# Shaping a minibinder against a bacterial cupin

We start with a 64-residue minibinder that lays a helix and several strands against a largely hydrophobic surface of its target, a bacterial cupin.

The target sequence: MSESLLAPIKGAEHREVGGVAVDVVPVGNCRIKREIYPVGFRWSKNMKPQVGTDFCMHAHVGFLAQGEIHMEFADGCVQEYRAPQVLSIEPGHDGWVVGNEPAVVIEVDFGSDTCEWLGMTPHSH

The starting binder: MKEIEVKNQKGYDKLAEALNPIKDSLEIVSKTDYDTQYRLEIFGYAFTLIVYKDGEKEVIIEEL

Modelled complex:
Amino acid sequence: MSESLLAPIKGAEHREVGGVAVDVVPVGNCRIKREIYPVGFRWSKNMKPQVGTDFCMHAHVGFLAQGEIHMEFADGCVQEYRAPQVLSIEPGHDGWVVGNEPAVVIEVDFGSDTCEWLGMTPHSH
Amino acid sequence: MKEIEVKNQKGYDKLAEALNPIKDSLEIVSKTDYDTQYRLEIFGYAFTLIVYKDGEKEVIIEEL
């Protein structure tokens, strides 16, 4: 169970970005990704220096399989996600791992087209 | 095998929208006059997309 969630994936492309282990499996015209966010991860600390935007502008649609993540959007709204839970997270956020275990996300990703394809726009309240 | 309870209807609907474009790349596990069910088993989970005759869609997530 938890071993298969973290195990190396046959046929997947493995990448490490900002301390996040990412395994990518192409399916049709999208990529299904497993993302393992380490304890202590925060997007504004670990990814922002490389990405250069004020917030993460990627939409996240998928499933939180392990751990807990919190999101803060540009308007100050906060959302909390605890596994197991389906995710639909608009662009325009900072995000971080809470607790003592890594967060594991399974994500459906259409690359730069994800927001257009799924009709997702930056969070507003 | 345990079915995951979905607490986030907005997220559930978006996941169905995300899986629908790739359904032809998934295994068909059921096809009836009422629906077609497509399945993706990956990373220790099964994602089942149910596409109804009227065009409604649902997703079931199960831990393997």

Along the binder's helix, Lys14 and Leu15 meet the target's Val61, Ala18 sits against its Val108 and Leu118, and Ile22 reaches its Val27 and Cys30. From the strands, the binder's Leu40 and Ile42 cover target Ile32, while its Tyr45 and Phe47 lie on target Phe63 and Ile106.

Every gain, loss and unchanged result we discuss is a computed estimate rather than a measurement, and so is every structure. We compare each mutant with the template, the best design up to that point, and mutations carry forward only when I say so.

## The helix and the neighboring strands

We begin with lysine 10 to arginine and isoleucine 22 to valine, both on the helix. The lysine forms a salt bridge with target Glu90, and the isoleucine touches target Val27 and Cys30. The pair is predicted to be tolerated, and the template stays. Arginine holds no lasting contact, while valine keeps both partners and adds target Gly28 and Asn29. The salt bridge may be dispensable, or the effects may cancel.

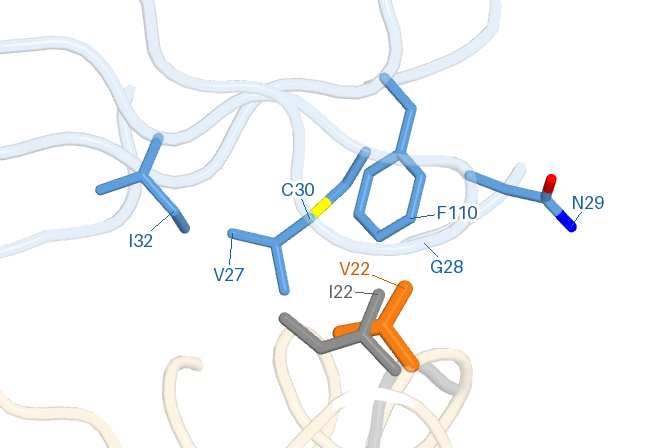
Isoleucine 22 to valine, with the old side chain gray, the new one orange and target residues, including Val27 and Cys30, blue. These views use one predicted model apiece and draw its polar contacts as dashes; the description keeps to bonds found in a majority of the models.

Next come lysine 14 to leucine and isoleucine 42 to tyrosine. The lysine lies along target Val61 and Ser88 and hydrogen-bonds to the Leu118 backbone; the isoleucine touches target Val25 and Ile32. The calculation disfavors this mutant. Leucine reaches target Val61 and Met120, but its side chain cannot hydrogen-bond, and tyrosine finds no stable partner. Either loss could be responsible.

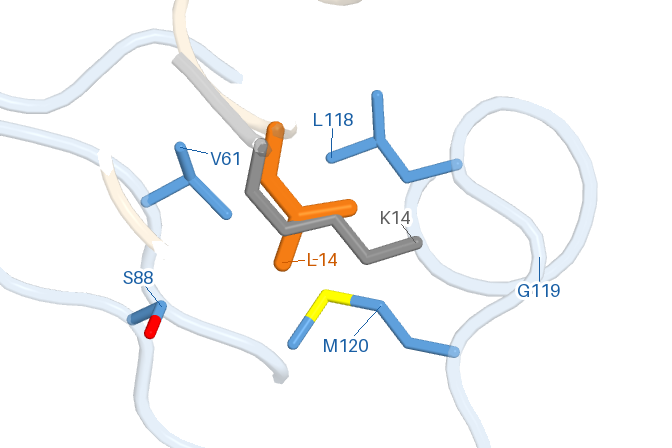
Lysine 14 to leucine, near target Val61, Ser88, Leu118 and Met120.

Now take leucine 26 to tyrosine, in a loop grazing target Val27, with leucine 40 to valine, on the strand over target Ile32. These are predicted to be damaging. Neither new residue keeps a steady contact, and valine is probably too short to reach across.

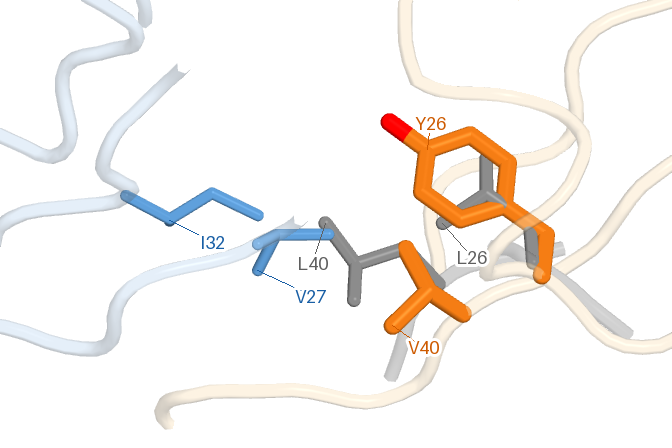
Leucine 40 to valine and leucine 26 to tyrosine, with target Ile32 and Val27.

What about leucine 15 to glutamate with phenylalanine 43 to tyrosine? The leucine rests on target Val61 and Val86, and the loop phenylalanine spans target Ile9, Val25, Ile32, Lys33, Arg34 and Ile106. The combination is disfavored. Both newcomers hydrogen-bond to the target's backbone, glutamate at Gly62 and tyrosine at Asp23 and Ile32, but these bonds may not repay the cost of moving polar groups from water into greasy surroundings.

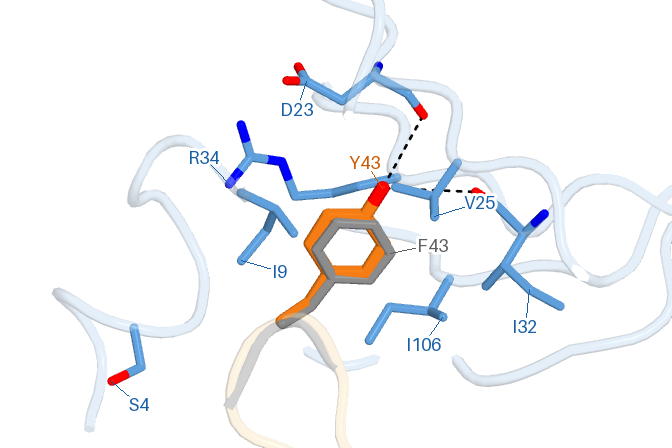
Phenylalanine 43 to tyrosine, among target Ile9, Asp23, Ile32 and Arg34.

## Along the helix, from target Val86 to Phe110

Here is a single mutation, glycine 11 to alanine, where the helix only brushes target Val86, Leu87 and Ser88. The calculation favors it, and it joins the template. Alanine settles against target Val86, and binder Lys14 picks up target Met120. The added methyl group plausibly fills a small gap, and alanine generally suits a helix better than glycine.

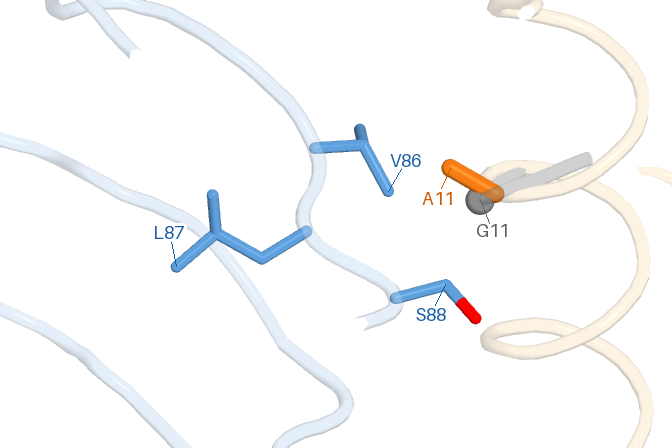
Glycine 11 to alanine, opposite target Val86, Leu87 and Ser88.

Further along the helix, we pair aspartate 13 to asparagine with proline 21 to leucine. The aspartate has no regular partner, while the proline touches target Phe110 and Trp117. This mutant is predicted to be advantageous, so both mutations carry forward. Asparagine stays off the target and leucine keeps proline's partners, so the contacts explain little. Leucine may give a more regular helix, though we cannot separate that from removing a charge.

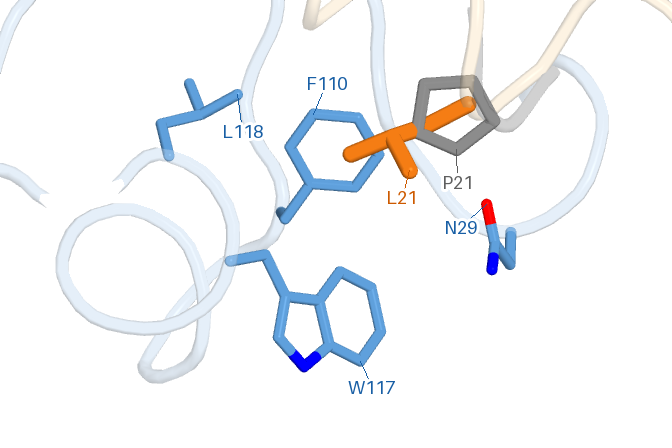
Proline 21 to leucine, beside target Phe110 and Trp117.

On this template, we try the reversal, alanine 11 to glycine, where alanine now contacts target Val86, Leu87 and Ser88. The calculation is indifferent, and we keep alanine. Glycine makes only glancing contact and binder Leu15 loses target Val86, but binder Asn8 gains a hydrogen bond to that valine's backbone, which may compensate. Alanine's advantage seems to depend on context.

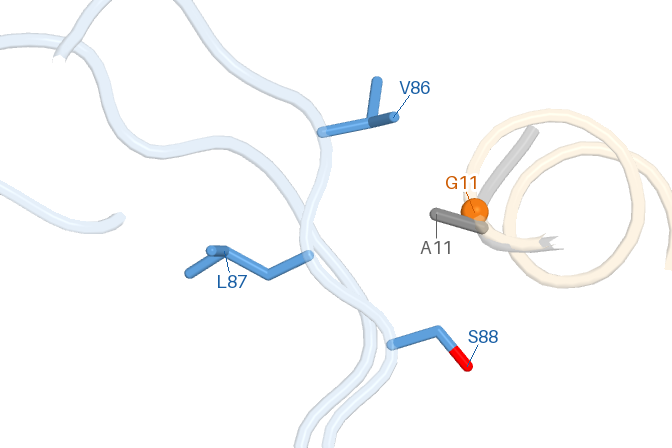
Alanine 11 to glycine, facing target Val86, Leu87 and Ser88.

Consider alanine 11 to methionine with tyrosine 45 to methionine. The alanine faces that same stretch, and the tyrosine covers target Leu5, Phe63, Ala65 and Ile106. Together they are predicted to be damaging. Binder Met11 extends to target Tyr81, while binder Met45 gives up target Leu5 and Ala65. Crowding under the helix and losing the broad ring are both plausible causes.

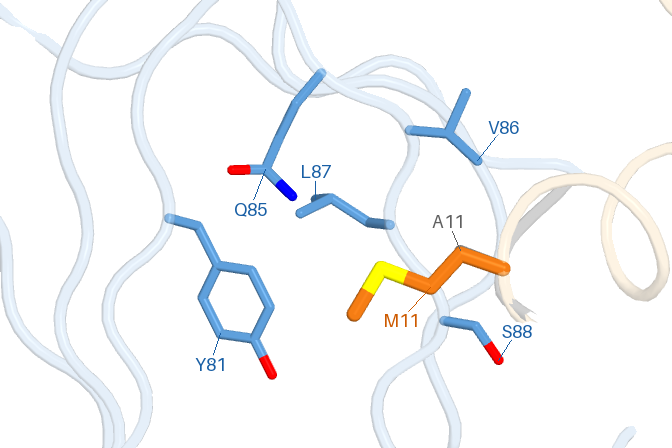
Alanine 11 to methionine, with target Tyr81, Val86 and Ser88.

We move to isoleucine 22 to leucine, against target Val27, Cys30 and Phe110, and tyrosine 52 to phenylalanine, a strand position without steady contact. Both together are tolerated in the calculation, leaving the template unchanged. Leucine keeps the same partners and phenylalanine gains none. As with valine earlier, a moderately sized aliphatic side chain appears sufficient at position 22.

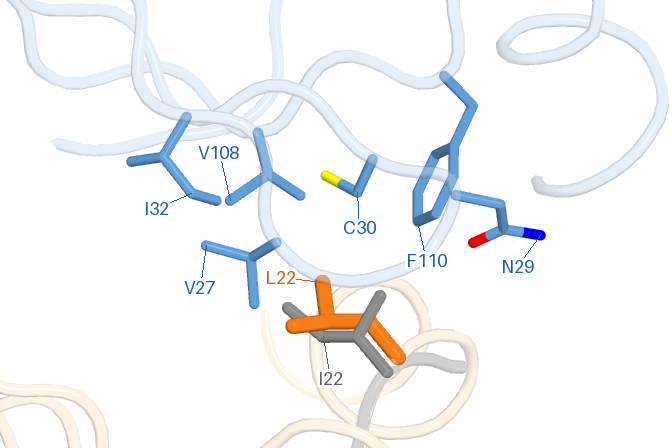
Isoleucine 22 to leucine, near target Val27, Cys30 and Phe110.

## The loop, the sheet and the adjoining helix

This mutant combines tyrosine 12 to phenylalanine and phenylalanine 43 to glycine. The helix tyrosine touches target Val86; the loop ring currently meets target Ile9, Lys33, Arg34 and Ile106. It is favored by the calculation and becomes the template. Binder Phe12 keeps its partner, and glycine merely skims the surface. Next door, binder Ile42 trades target Val25 for Ile9 and Ile106. Perhaps a flexible turn lets the isoleucine take over some of the ring's space, but either mutation could supply the gain.

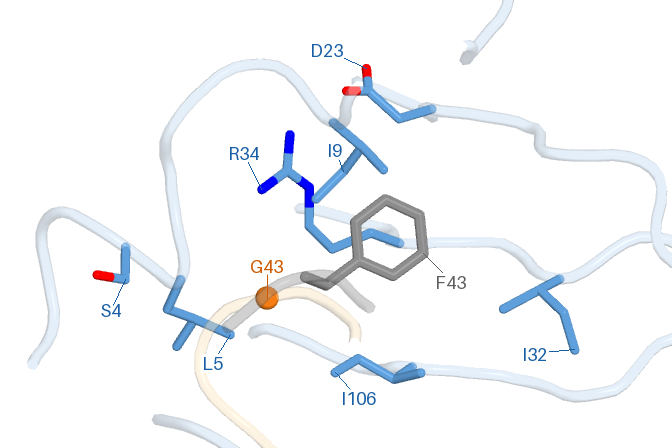
Phenylalanine 43 to glycine, near target Leu5, Ile9, Arg34 and Ile106.

Now we have phenylalanine 12 to valine, at target Val86, and isoleucine 22 to tryptophan, at target Val27, Cys30 and Phe110. The calculation strongly disfavors them. Valine retains its contact, while tryptophan leaves target Phe110 and reaches Ile32 and Val108. Binder Ser25 loses its hydrogen bond to the backbone of target Gly28, suggesting that the bulky ring displaces this end of the helix.

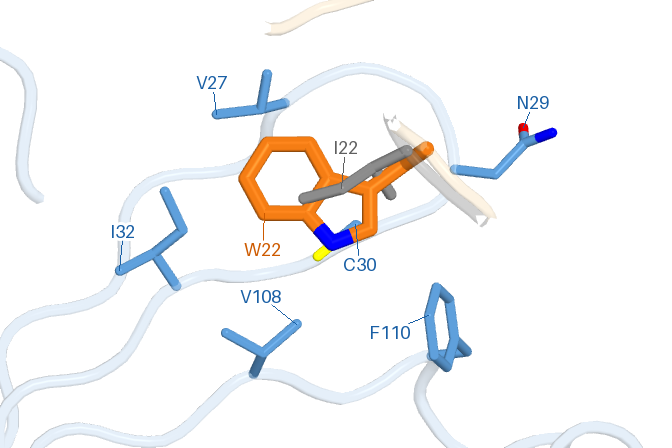
Isoleucine 22 to tryptophan, among target Val27, Cys30, Ile32 and Val108.

On the sheet, we try leucine 40 to methionine and tyrosine 45 to isoleucine. The leucine covers target Ile32, and the tyrosine covers target Leu5, Phe63 and Ala65. The pair is predicted to be damaging. Those contacts all survive, and isoleucine adds target Ile106, but binder Lys14 loses target Met120 and binder Ile42 loses target Ile9. The new shapes may subtly shift how the binder sits.

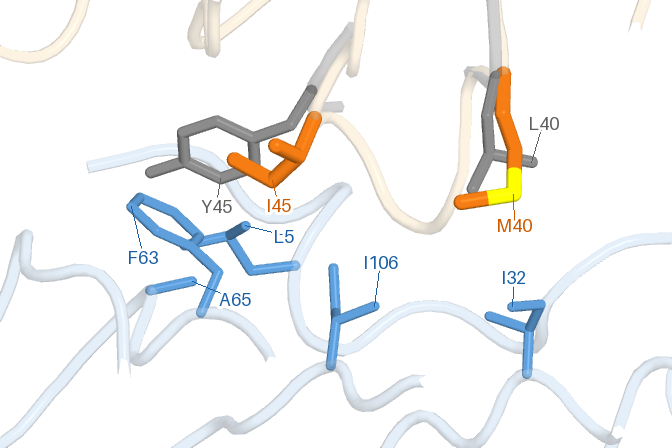
Tyrosine 45 to isoleucine and leucine 40 to methionine, with target Leu5, Ile32 and Phe63.

Then comes leucine 19 to tryptophan with phenylalanine 47 to tyrosine. The helix leucine hardly reaches target Val108, whereas the phenylalanine rests on target Phe63 and Ile106. This mutant is disfavored. Tryptophan finds target Ile32, but tyrosine only grazes the old partners, and binder Ile42 exchanges target Ile106 for Val25. Added bulk, or a hydroxyl in a nonpolar spot, may lift the sheet.

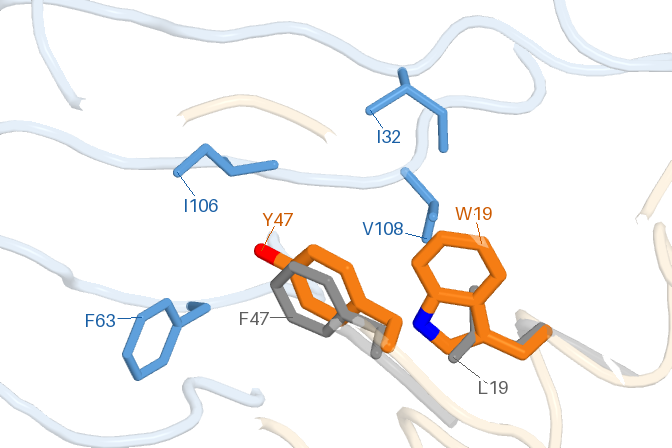
Phenylalanine 47 to tyrosine and leucine 19 to tryptophan, with target Ile32, Phe63 and Ile106.

## The helix face and the rim of the interface

We return to alanine 11 to glycine, now with threonine 48 to isoleucine. The alanine touches target Val86, and the strand threonine has no lasting contact. The calculation disfavors the pair. Glycine sits loosely, binder Asn8 again bonds to target Val86, and isoleucine stays off the interface. Since glycine alone is tolerated on an earlier template, the cost could come from the isoleucine or the changed background.

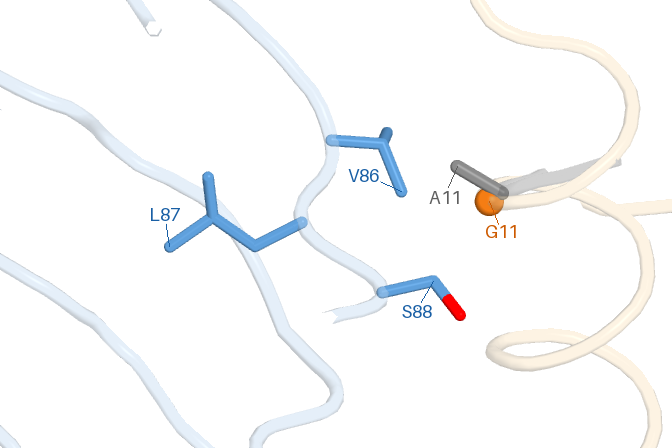
Alanine 11 to glycine, beside target Val86 and Ser88.

In mid-helix, alanine 18 to asparagine alters a residue lying against target Val108 and Leu118. This single mutation is predicted to be severely damaging. Asparagine keeps both partners and adds target Phe110, but it probably buries a polar amide in a tight hydrophobic space with nothing to hydrogen-bond to.

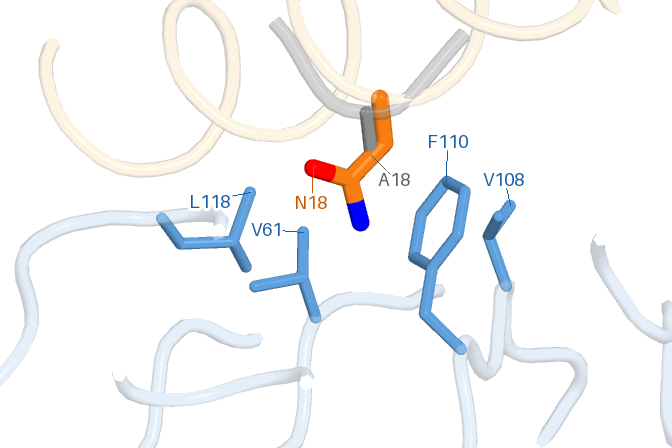
Alanine 18 to asparagine, among target Val108, Phe110 and Leu118.

Near the binder's C-terminus, we test glutamate 63 to tyrosine. The glutamate touches target Met1 in the starting design but has no steady partner in this template. The mutation is disfavored by the calculation. Tyrosine has no steady partner either, so the contacts leave this result unexplained.

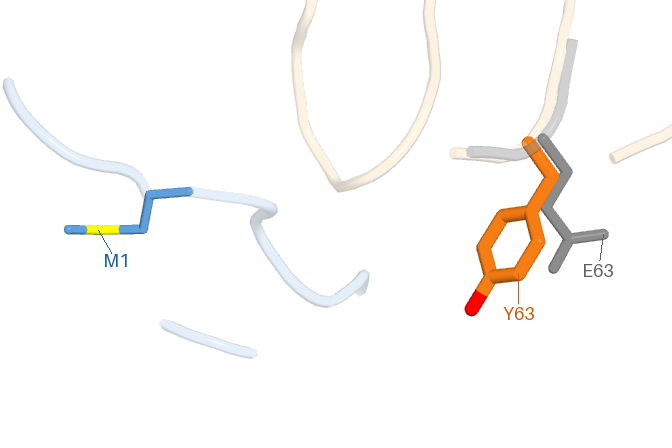
Glutamate 63 to tyrosine, with target Met1.

Back on the helix, take phenylalanine 12 to methionine and leucine 15 to alanine. Both old residues touch target Val86, and the leucine also meets target Val61. The prediction is that this is damaging. Methionine holds its contact and binder Val6 gains one with target Val86, but alanine scarcely reaches either target valine. Shortening the leucine likely leaves a hydrophobic gap.

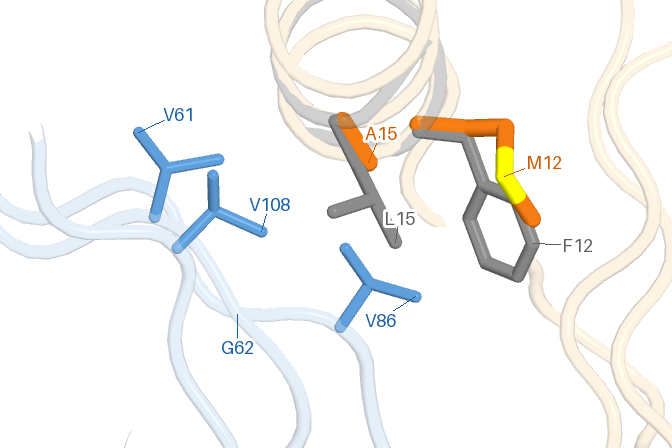
Leucine 15 to alanine and phenylalanine 12 to methionine, opposite target Val61 and Val86.

Another mutant joins phenylalanine 12 to tyrosine, at target Val86, with serine 25 to valine. The serine, at the helix's end, touches target Val27 and hydrogen-bonds to the Gly28 backbone. The calculation heavily disfavors this pair. It cannot place the binder reliably, so we have no new contacts to read. Earlier templates accommodate Tyr12, which points suspicion toward the lost serine hydroxyl without proving it.

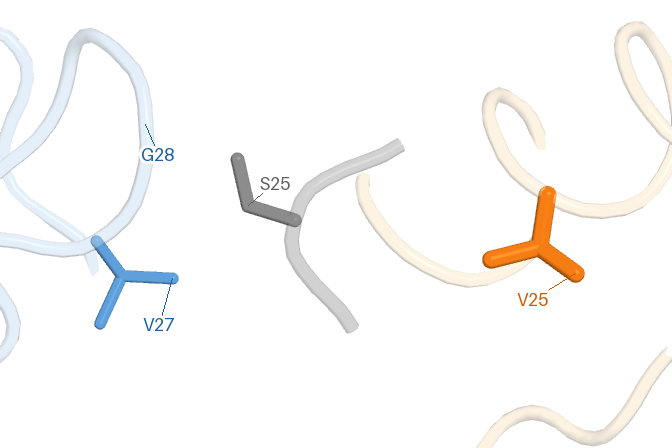
Serine 25 to valine near target Val27 and Gly28, with the mutant overlaid on the template's pose.

Now consider alanine 11 to leucine, where the methyl group meets target Val86. This mutation is predicted to be highly damaging. Leucine loses that contact and touches target Ser88 instead. Taken with the methionine mutant, this suggests there is little room beneath this part of the helix.

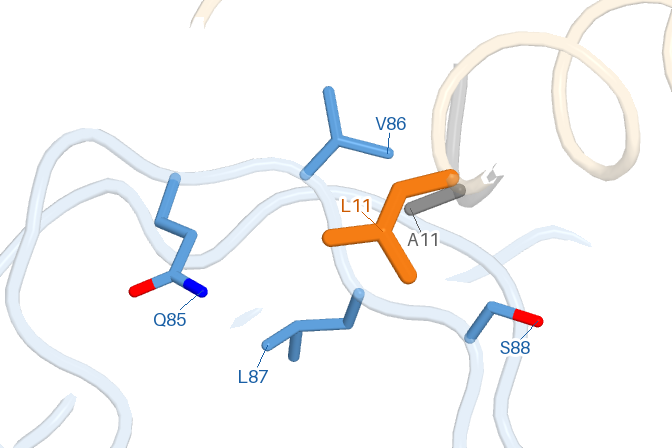
Alanine 11 to leucine, next to target Val86, Leu87 and Ser88.

## The interface as a whole

The best design overall has this sequence: MKEIEVKNQKAFNKLAEALNLIKDSLEIVSKTDYDTQYRLEIGGYAFTLIVYKDGEKEVIIEEL

It carries glycine 11 to alanine, tyrosine 12 to phenylalanine, aspartate 13 to asparagine, proline 21 to leucine and phenylalanine 43 to glycine. The calculation strongly favors it over the start and models its interface with confidence.

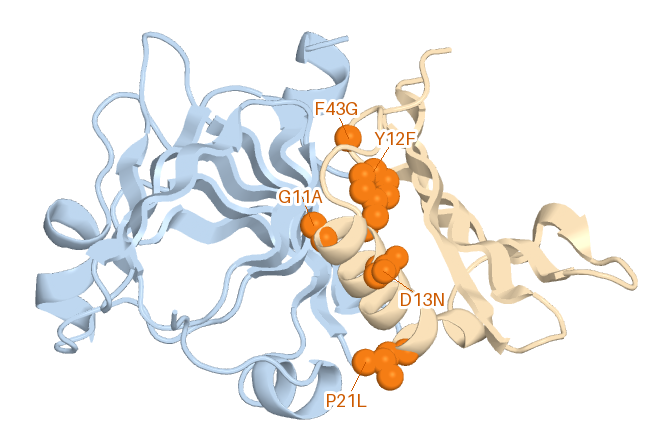
The whole complex, with the target pale blue, the binder pale orange and side chains that differ from the start as orange spheres.

So what does this cupin want? The predictions favor a closely fitting, mostly nonpolar helix face. On the binder, that means small alanines at 11 and 18, a full-sized leucine at 15 over target Val61 and Val86, and a medium aliphatic residue at 22. The favored design also keeps Lys14 and Ser25 hydrogen-bonded to the target's backbone, and includes Phe12, Leu21 and Gly43.

On the sheet, the predictions favor binder Leu40 and Ile42 over target Ile32, and the rings of binder Tyr45 and Phe47 against target Phe63. Except at positions 11 and 18, these preferences come from paired mutations and are less certain. The calculations argue against long side chains at 11, tryptophan at 22, polar groups at 15 or 18, and shortening 15 or 40. An extra contact or hydrogen bond seems to count for less here than a side chain whose size and polarity suit its site.